# Shaping a minibinder against an FBD domain-containing protein

The starting design is a 64-residue minibinder that lays its fifth strand alongside a strand of its target, an FBD domain-containing protein from Brassicaceae. All structures and binding effects here are computed, and none has been tested by experiment.

Target sequence: MFFVPHPQFPSGSIFHQLEHLEFCTCETKCDLLMSLLQHSPKLRSLKLNETHGNVCGYRTLHWEEPSTVPETLMLVLETFEWRNYRGRNVERELASFVLKHARRLKVATFSPLASTQLDTTLGEKYRMITELARLPRGSTECELMFG

Starting binder: MLKYEKISENETKVYRENGELFAEVTKEGDTVTSKIYFEGQEIYFINRTFRDAFEDVEQMAASE

Here is the predicted structure of the unmutated complex.
């Protein structure tokens, strides 16, 4: 079985002025995300979002750690936001990769899906917070916010 | 070659040669947002000017 590599930007394709990027996580192909990070040298803000609520929550986010960490992630990214974070293992792995390697990151904000049941929501929120708080951070100044 | 349709001072739609919608570029306040339909995904590029937004849209199309 072959996997064709995700699309490659032409040589010299650089998004010179792009500072803010938002990706829908419902069918996010992480290879594309990594390529955009590699080709966007001024990207300061990355937002991941699930735009279709609970319907997309059963879909598989594909994450394979890249062999090379994008330089923009290490040296430029300052804010990271994940809206409708579900705390699934693959999501936590992607979050861990970003937090570990983003050496300039100032704030990382995770917002969970809403729930109407207090006890269940509190238990899930506590688990997400403790799991995220234990992840290694490449930036000593990174504030982790959960809300 | 992308085809541009100006809807208003604050909105332009961008189409592939075959007529398929490729991007929607809208200005709100000081930001210009390009909603790009790429490989079954929606990607949002946020720029300060239409000039920068259209340059990025063209670069995404060239990557196909």

Binder Y44 and I46 form backbone hydrogen bonds with target E22 and H20. Binder F38, I43 and F45 cover a hydrophobic patch made of target F15, L18, L21, F23, L32 and L36, while the binder's helix rests on the loop around target F15. Substitutions are always made in the best binder so far, called the template.

## 1. Q41I

Binder Q41, on the fifth strand, touches target F23, T28 and K29 and hydrogen-bonds to the K29 backbone. Should Q41I count as a gain in binding?

Yes, a gain is predicted, and this design becomes the template. I41 lies against target F23, T25 and K29. Nonpolar packing beside F23 probably outweighs the lost hydrogen bond.

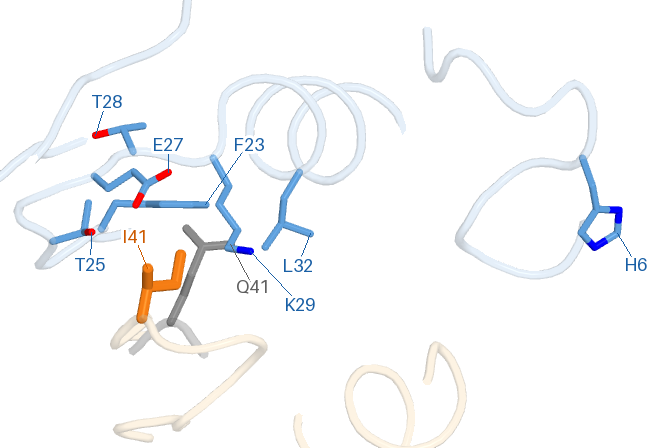
Q41I, with the old side chain gray, the new one orange and target residues, including F23, T25 and K29, blue. Dashes in these pictures mark polar contacts in a single prediction; the discussion ignores those that don't recur across predictions.

## 2. F38I

Binder F38, on the fourth strand, rests on target L32. Would F38I leave binding unaffected?

No, predicted binding drops sharply, and the binder cannot be placed reliably. Isoleucine is also hydrophobic, so the ring's reach or flat shape may be what matters.

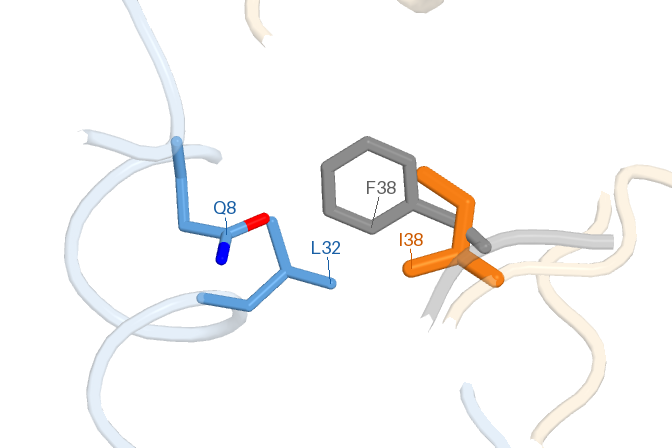
F38I beside target Q8 and L32.

## 3. S63M

Binder S63, at the helix's end, touches target F9. How would S63M change the interaction?

It is expected to weaken it. The binder shifts, and M63 meets target F15 and L36. Hydrogen bonds to target Q17 appear, but binder F45, Q59 and M60 lose contact with target L36, S13 and F9, respectively. The longer side chain seems to force a poorer fit.

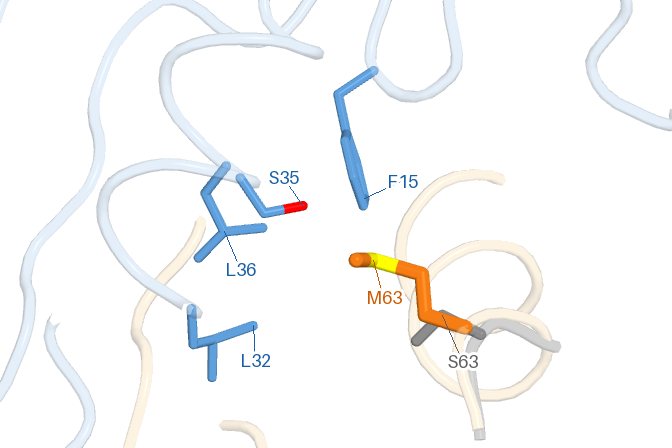
S63M near target F15 and L36, with the old binder laid onto the new pose.

## 4. E42Q+Y44F+S63A

Binder E42 and Y44 pair with the backbone of target C24 and E22, while binder S63 touches target F9. Is it true that E42Q+Y44F+S63A would impair recognition?

Yes, modelled recognition suffers. All three positions keep their contacts, leaving the decline unexplained.

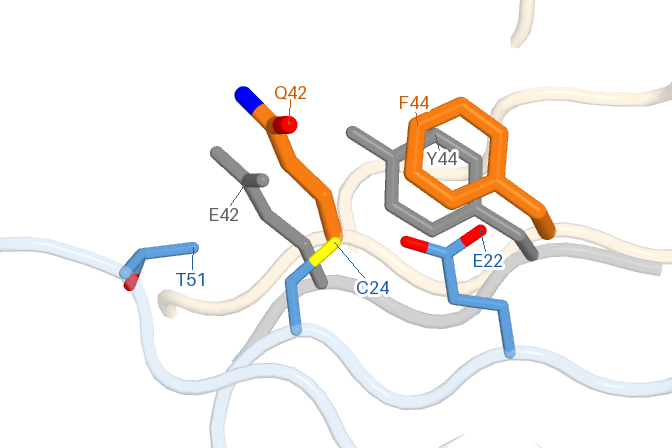
Y44F and E42Q opposite target E22 and C24.

## 5. E39Q

Binder loop residue E39 holds target K29 through packing, a backbone hydrogen bond and a salt bridge. What is the verdict on E39Q?

Favorable: predicted binding is stronger, and E39Q joins the template. Q39 only grazes target L32, and binder E42 loses its backbone bond to target C24. These contacts do not explain the gain, but they show that a modelled salt bridge can be dispensable.

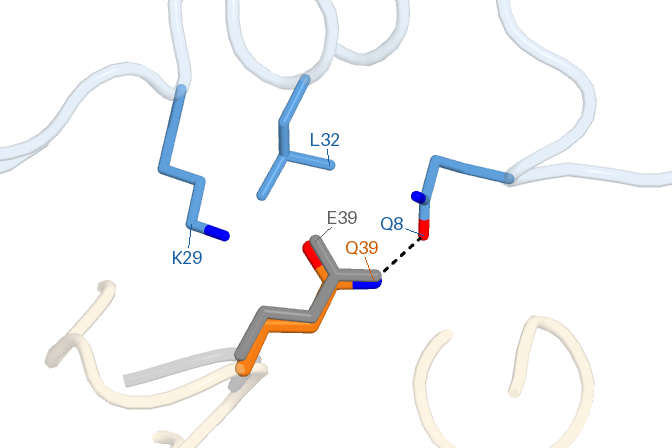
E39Q near target K29 and L32.

## 6. R48V

Binder R48, in the loop after the fifth strand, lightly brushes target E19. Is R48V cause for concern?

Yes, binding is predicted to worsen. V48 makes no lasting target contact, though binder F38 picks up target P7. Arginine's positive charge may attract the acidic E19 even without close packing.

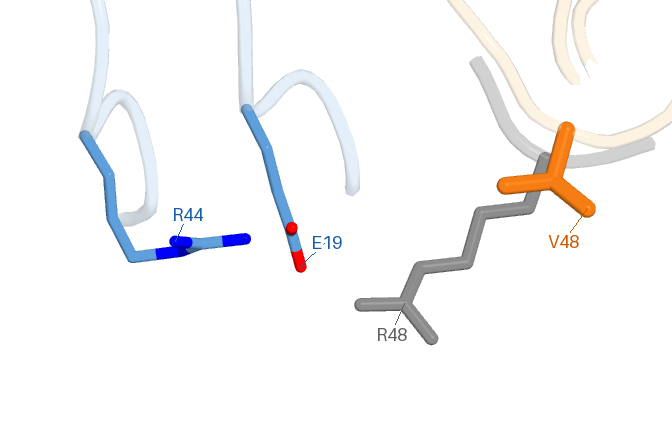
R48V near target E19 and R44.

## 7. R48E+D56L+S63Q

Binder R48 brushes target E19, and binder D56 lies against target F15. Binder S63 touches target F9 and hydrogen-bonds to the backbone of target Q8. Does R48E+D56L+S63Q gain binding?

No, the predicted loss is large, with no dependable bound arrangement. Repulsion between binder E48 and target E19 could contribute, as could either helix substitution.

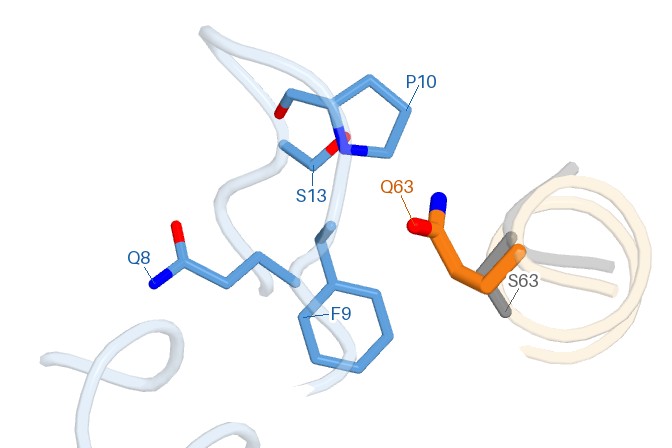
S63Q beside target Q8 and F9.

## 8. R48Q

Binder R48 has only a glancing contact with target E19. Would binding be unaffected by R48Q?

No, computed binding drops. Q48 finds no stable partner on the target. Glutamine is polar but, like valine, uncharged, which supports a role for the positive charge.

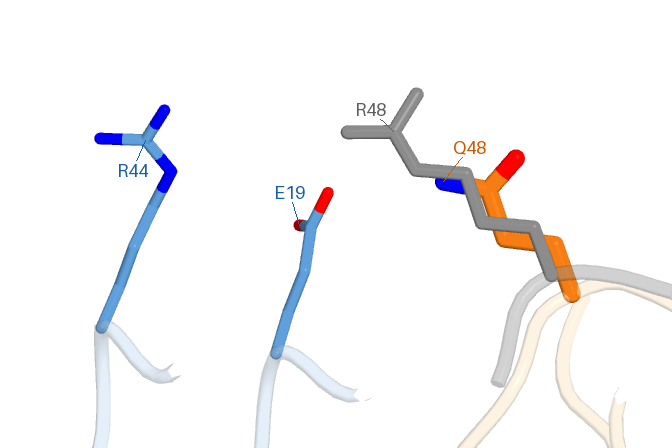
R48Q near target E19 and R44.

## 9. F38T+I41P+E42Q

Binder F38 rests on target L32, binder I41 meets target F23 and E27, and binder E42 grazes target C24. How would F38T+I41P+E42Q alter the interaction?

It is predicted to weaken it greatly, and no convincing complex emerges. Threonine removes the ring, and proline tends to disrupt strands, so several causes are plausible.

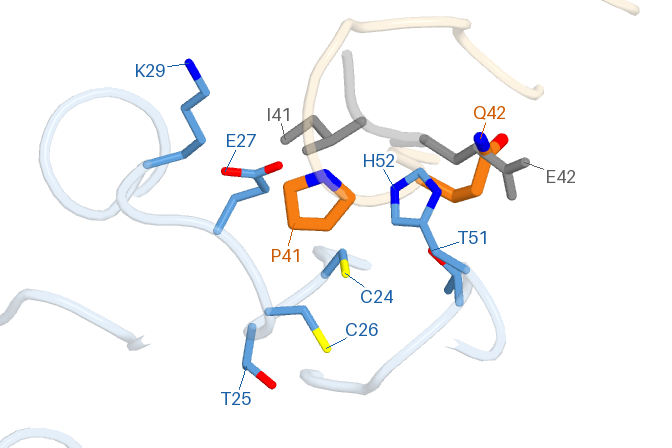
I41P and E42Q near target C24, T25 and E27, with the variant laid onto the earlier pose.

## 10. F38L+I41N+S63D

Binder F38 contacts target L32, binder I41 contacts target F23 and E27, and binder S63 contacts target Q8 and F9. Would F38L+I41N+S63D impair recognition?

Yes, severely, by prediction. The binder's position becomes uncertain. Losing the ring and putting a polar group beside target F23 may erode hydrophobic packing, although the new charge at binder position 63 could also matter.

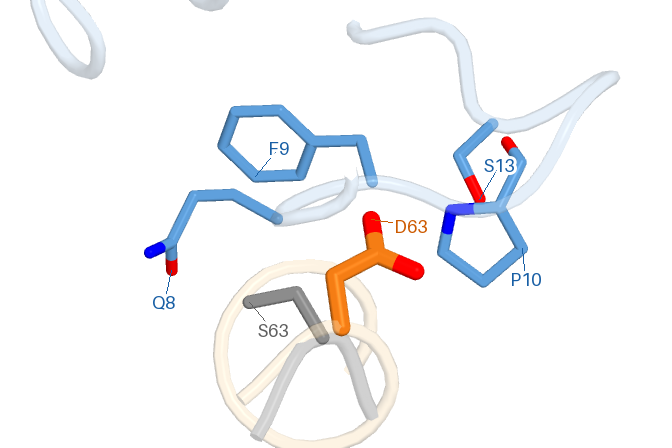
S63D near target Q8 and F9, with the variant laid onto the earlier pose.

## 11. D56M

Binder D56 sits on the helix against target F15. What is the verdict on D56M?

Strongly unfavorable: predicted binding is far weaker, with no reliable docking. Methionine might seem a natural partner for an aromatic ring, but aspartate's charge or compact polar shape may help seat the helix.

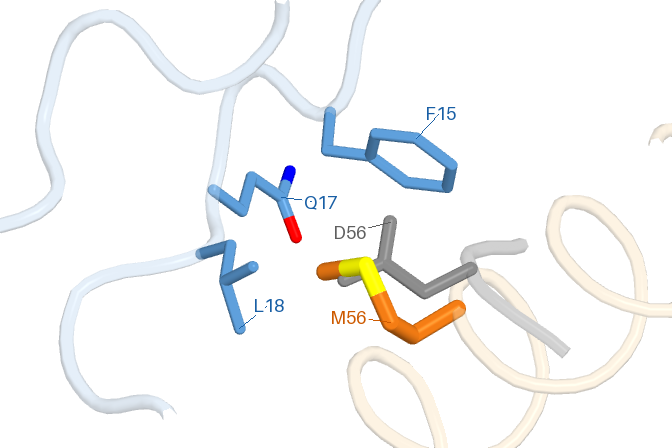
D56M beside target F15, Q17 and L18.

## 12. I46L+R48K+D56A

Binder I46 pairs with target H20, binder R48 brushes target E19, and binder D56 touches target F15. Should I46L+R48K+D56A be a worry?

Yes, binding is expected to be much worse. The same contacts persist, so they offer no explanation. Removing D56 is a suspect, given D56M, but its effect is not isolated here.

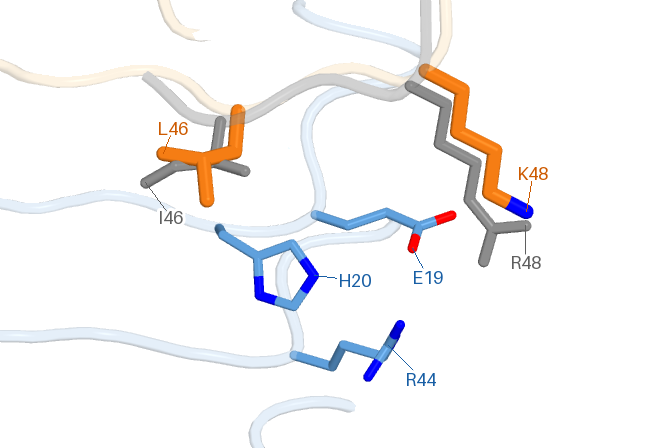
I46L and R48K beside target E19 and H20.

## 13. Y44K+F45M+Q59N

Binder Y44 pairs with target E22, and binder F45 sits among target F15, L18, L21 and L36. Binder Q59 hydrogen-bonds to target S13 and touches target F15. Is Y44K+F45M+Q59N a gain-of-binding design?

Yes, predicted binding improves, and all three substitutions enter the template. K44 keeps the pairing, and M45 keeps its predecessor's contacts except target L36. N59 touches target S13 and F15 and hydrogen-bonds to the backbone of target I14. Binder E42 also regains its backbone bond to target C24. Flexible methionine and shorter asparagine may let strand and helix settle better, but no single substitution can be credited.

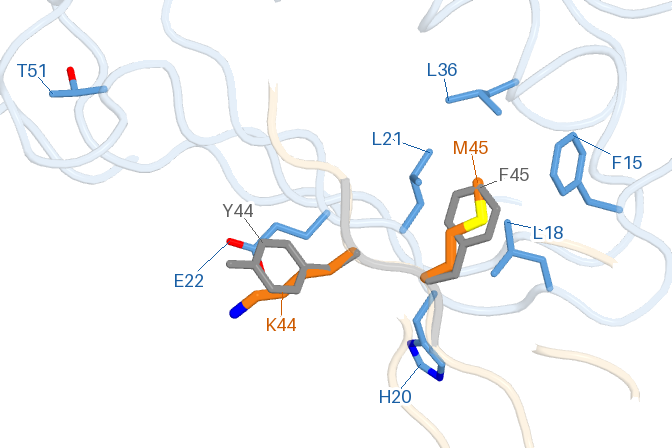
F45M and Y44K with target F15, L18, L21 and E22.

## 14. T12W+T26I+T49N

Binder T12 and T26, on the second and third strands, and loop residue T49 have no regular target contact. Would T12W+T26I+T49N leave binding unaffected?

Yes, predicted binding is essentially unchanged, and the template stays. The new residues do not engage the target either. Contacts gained elsewhere, with target P7 and Q8, bring no evident benefit.

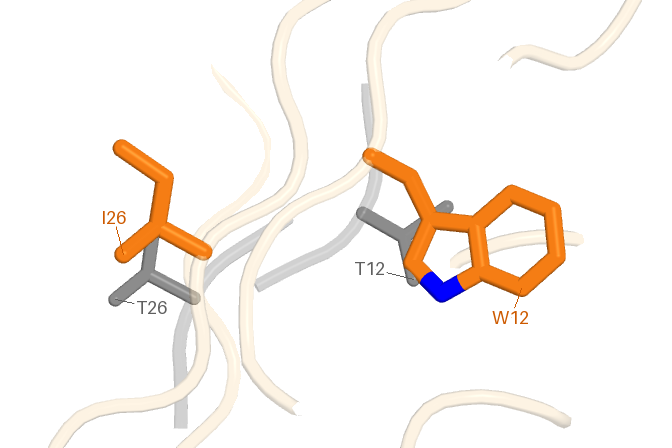
T12W and T26I, with no target residue close enough to draw.

## 15. R16K

Binder R16 lies in a loop away from the interface. How would R16K change the interaction?

No real change is predicted, and it is not kept. K16 preserves the charge and stays clear of the target, although binder M45 now reaches target L36.

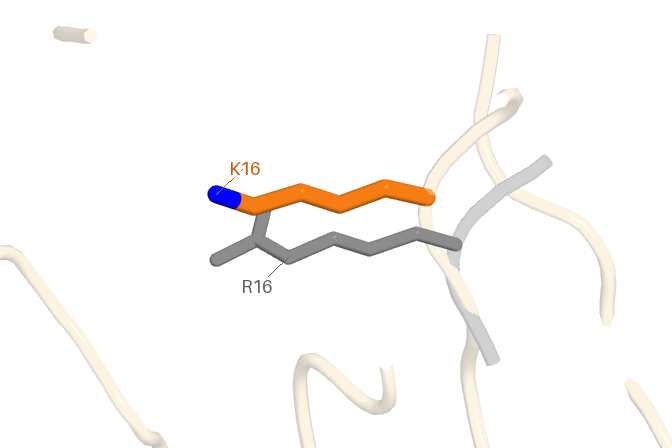
R16K, with no target residue close enough to draw.

## 16. K44Q

Binder K44 lies against target E22 and pairs with its backbone. Is it true that K44Q would impair recognition?

No, modelled recognition holds about steady, and the template retains K44. Q44 makes the same contacts, suggesting that backbone pairing matters more here than opposite charges.

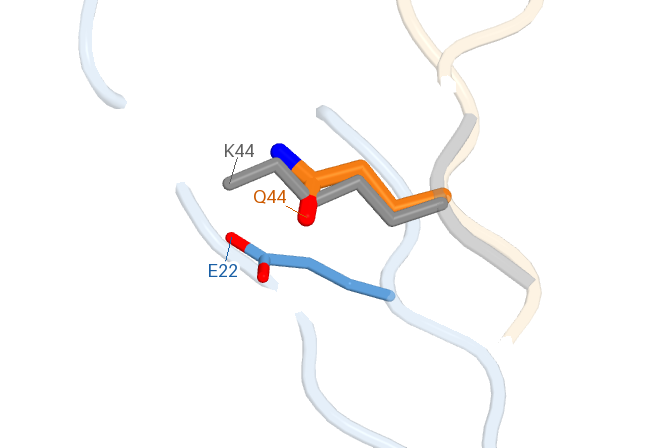
K44Q opposite target E22.

## 17. E42D+N47R+E55R

Binder E42 pairs with and rests against target C24. Binder N47 skims target Q17 and L18, and binder E55 skims target I14 and H16. What is the verdict on E42D+N47R+E55R?

Unfavorable: computed binding is far weaker. D42 keeps the backbone bond but loses the packing, and R55 makes no lasting contact. R47 touches target L18 and hydrogen-bonds to the backbone of target Q17, which binder D52 no longer touches. Lost packing or the added positive charge could be responsible.

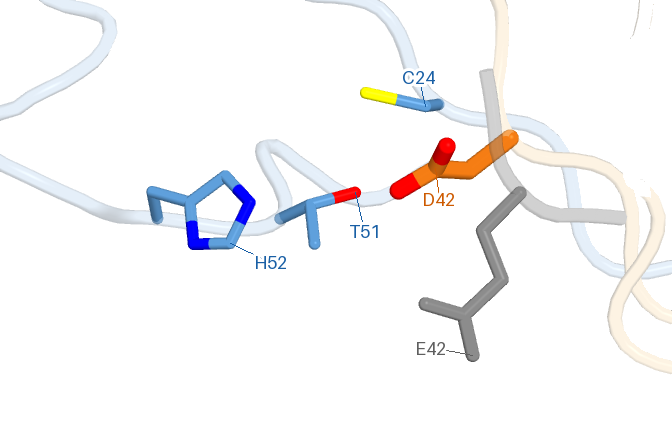
E42D near target C24, T51 and H52.

## 18. M45W

Binder M45 nestles among target F15, L18 and L21. Is there reason to worry about M45W?

Yes, binding is predicted to worsen greatly, and no trustworthy placement is found. This site accepts phenylalanine and methionine, so tryptophan is probably too bulky.

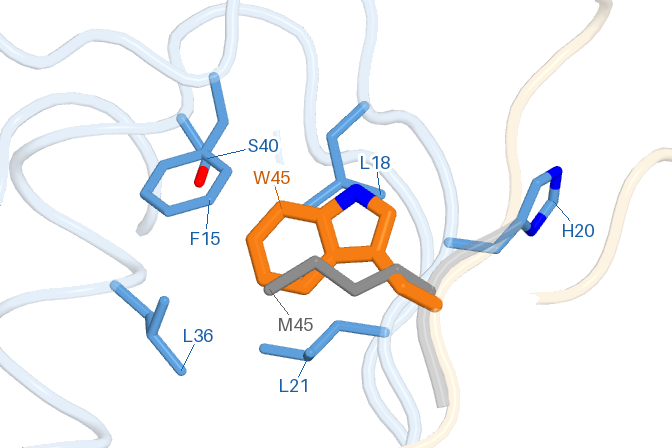
M45W among target F15, L18 and L21, with the variant laid onto the earlier pose.

## 19. E42V+D56L+E64I

Binder E42 pairs with target C24, binder D56 touches target F15, and the binder's terminal E64 has no consistent target partner. Should E42V+D56L+E64I count as a gain?

No, it brings a large predicted loss and leaves the bound arrangement unresolved. This matches the other designs that replace D56, though the accompanying substitutions may contribute.

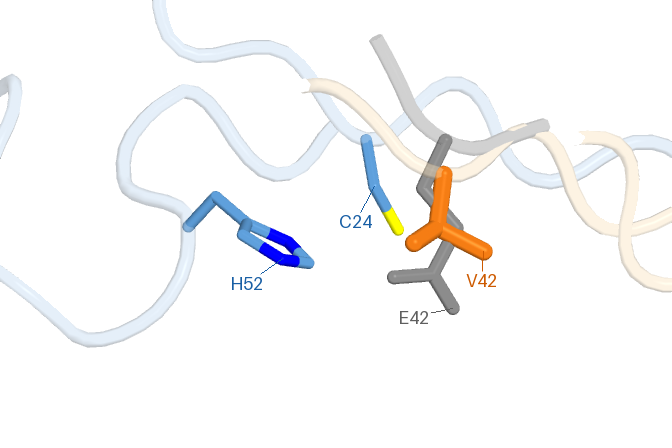
E42V near target C24 and H52, with the variant laid onto the earlier pose.

## What the predictions favor

The best is design 13, which carries E39Q+Q41I+Y44K+F45M+Q59N and is predicted to bind far better than the start, with a confidently modelled interface.

Final binder: MLKYEKISENETKVYRENGELFAEVTKEGDTVTSKIYFQGIEIKMINRTFRDAFEDVENMAASE

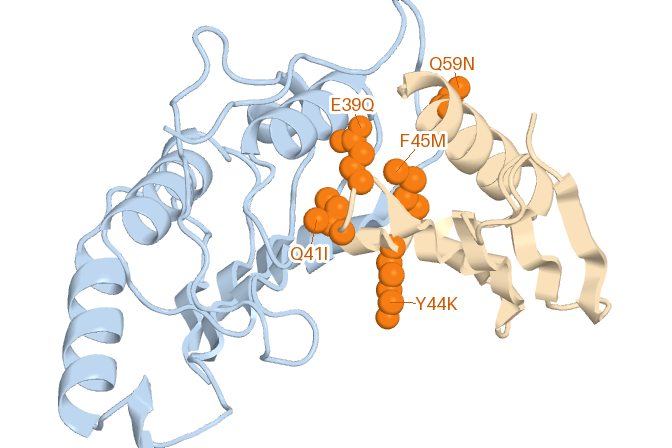
The final complex, with the target pale blue, the binder pale orange and side chains that differ from the start as orange spheres.

The predictions favor a binder strand whose positions 42, 44 and 46 pair with the backbone of target C24, E22 and H20. Lysine and glutamine serve about equally at 44. Hydrophobic side chains surround this pairing: binder F38 on target L32, binder I41 and I43 on target F23, and binder M45 among target F15, L18 and L21.

On the helix, the favored design sets small polar D56 and N59, along with M60, against target F15, and keeps a small serine at 63 beside target F9. In the binder's loops, glutamine is preferred to glutamate at 39, and arginine is favored at 48, where it forms a salt bridge with target E19 in the final model.

The predictions argue against removing the ring at binder position 38, neutralizing 48, making 56 hydrophobic, or placing tryptophan at 45 or methionine at 63. Designs that alter only positions away from the interface make little predicted difference.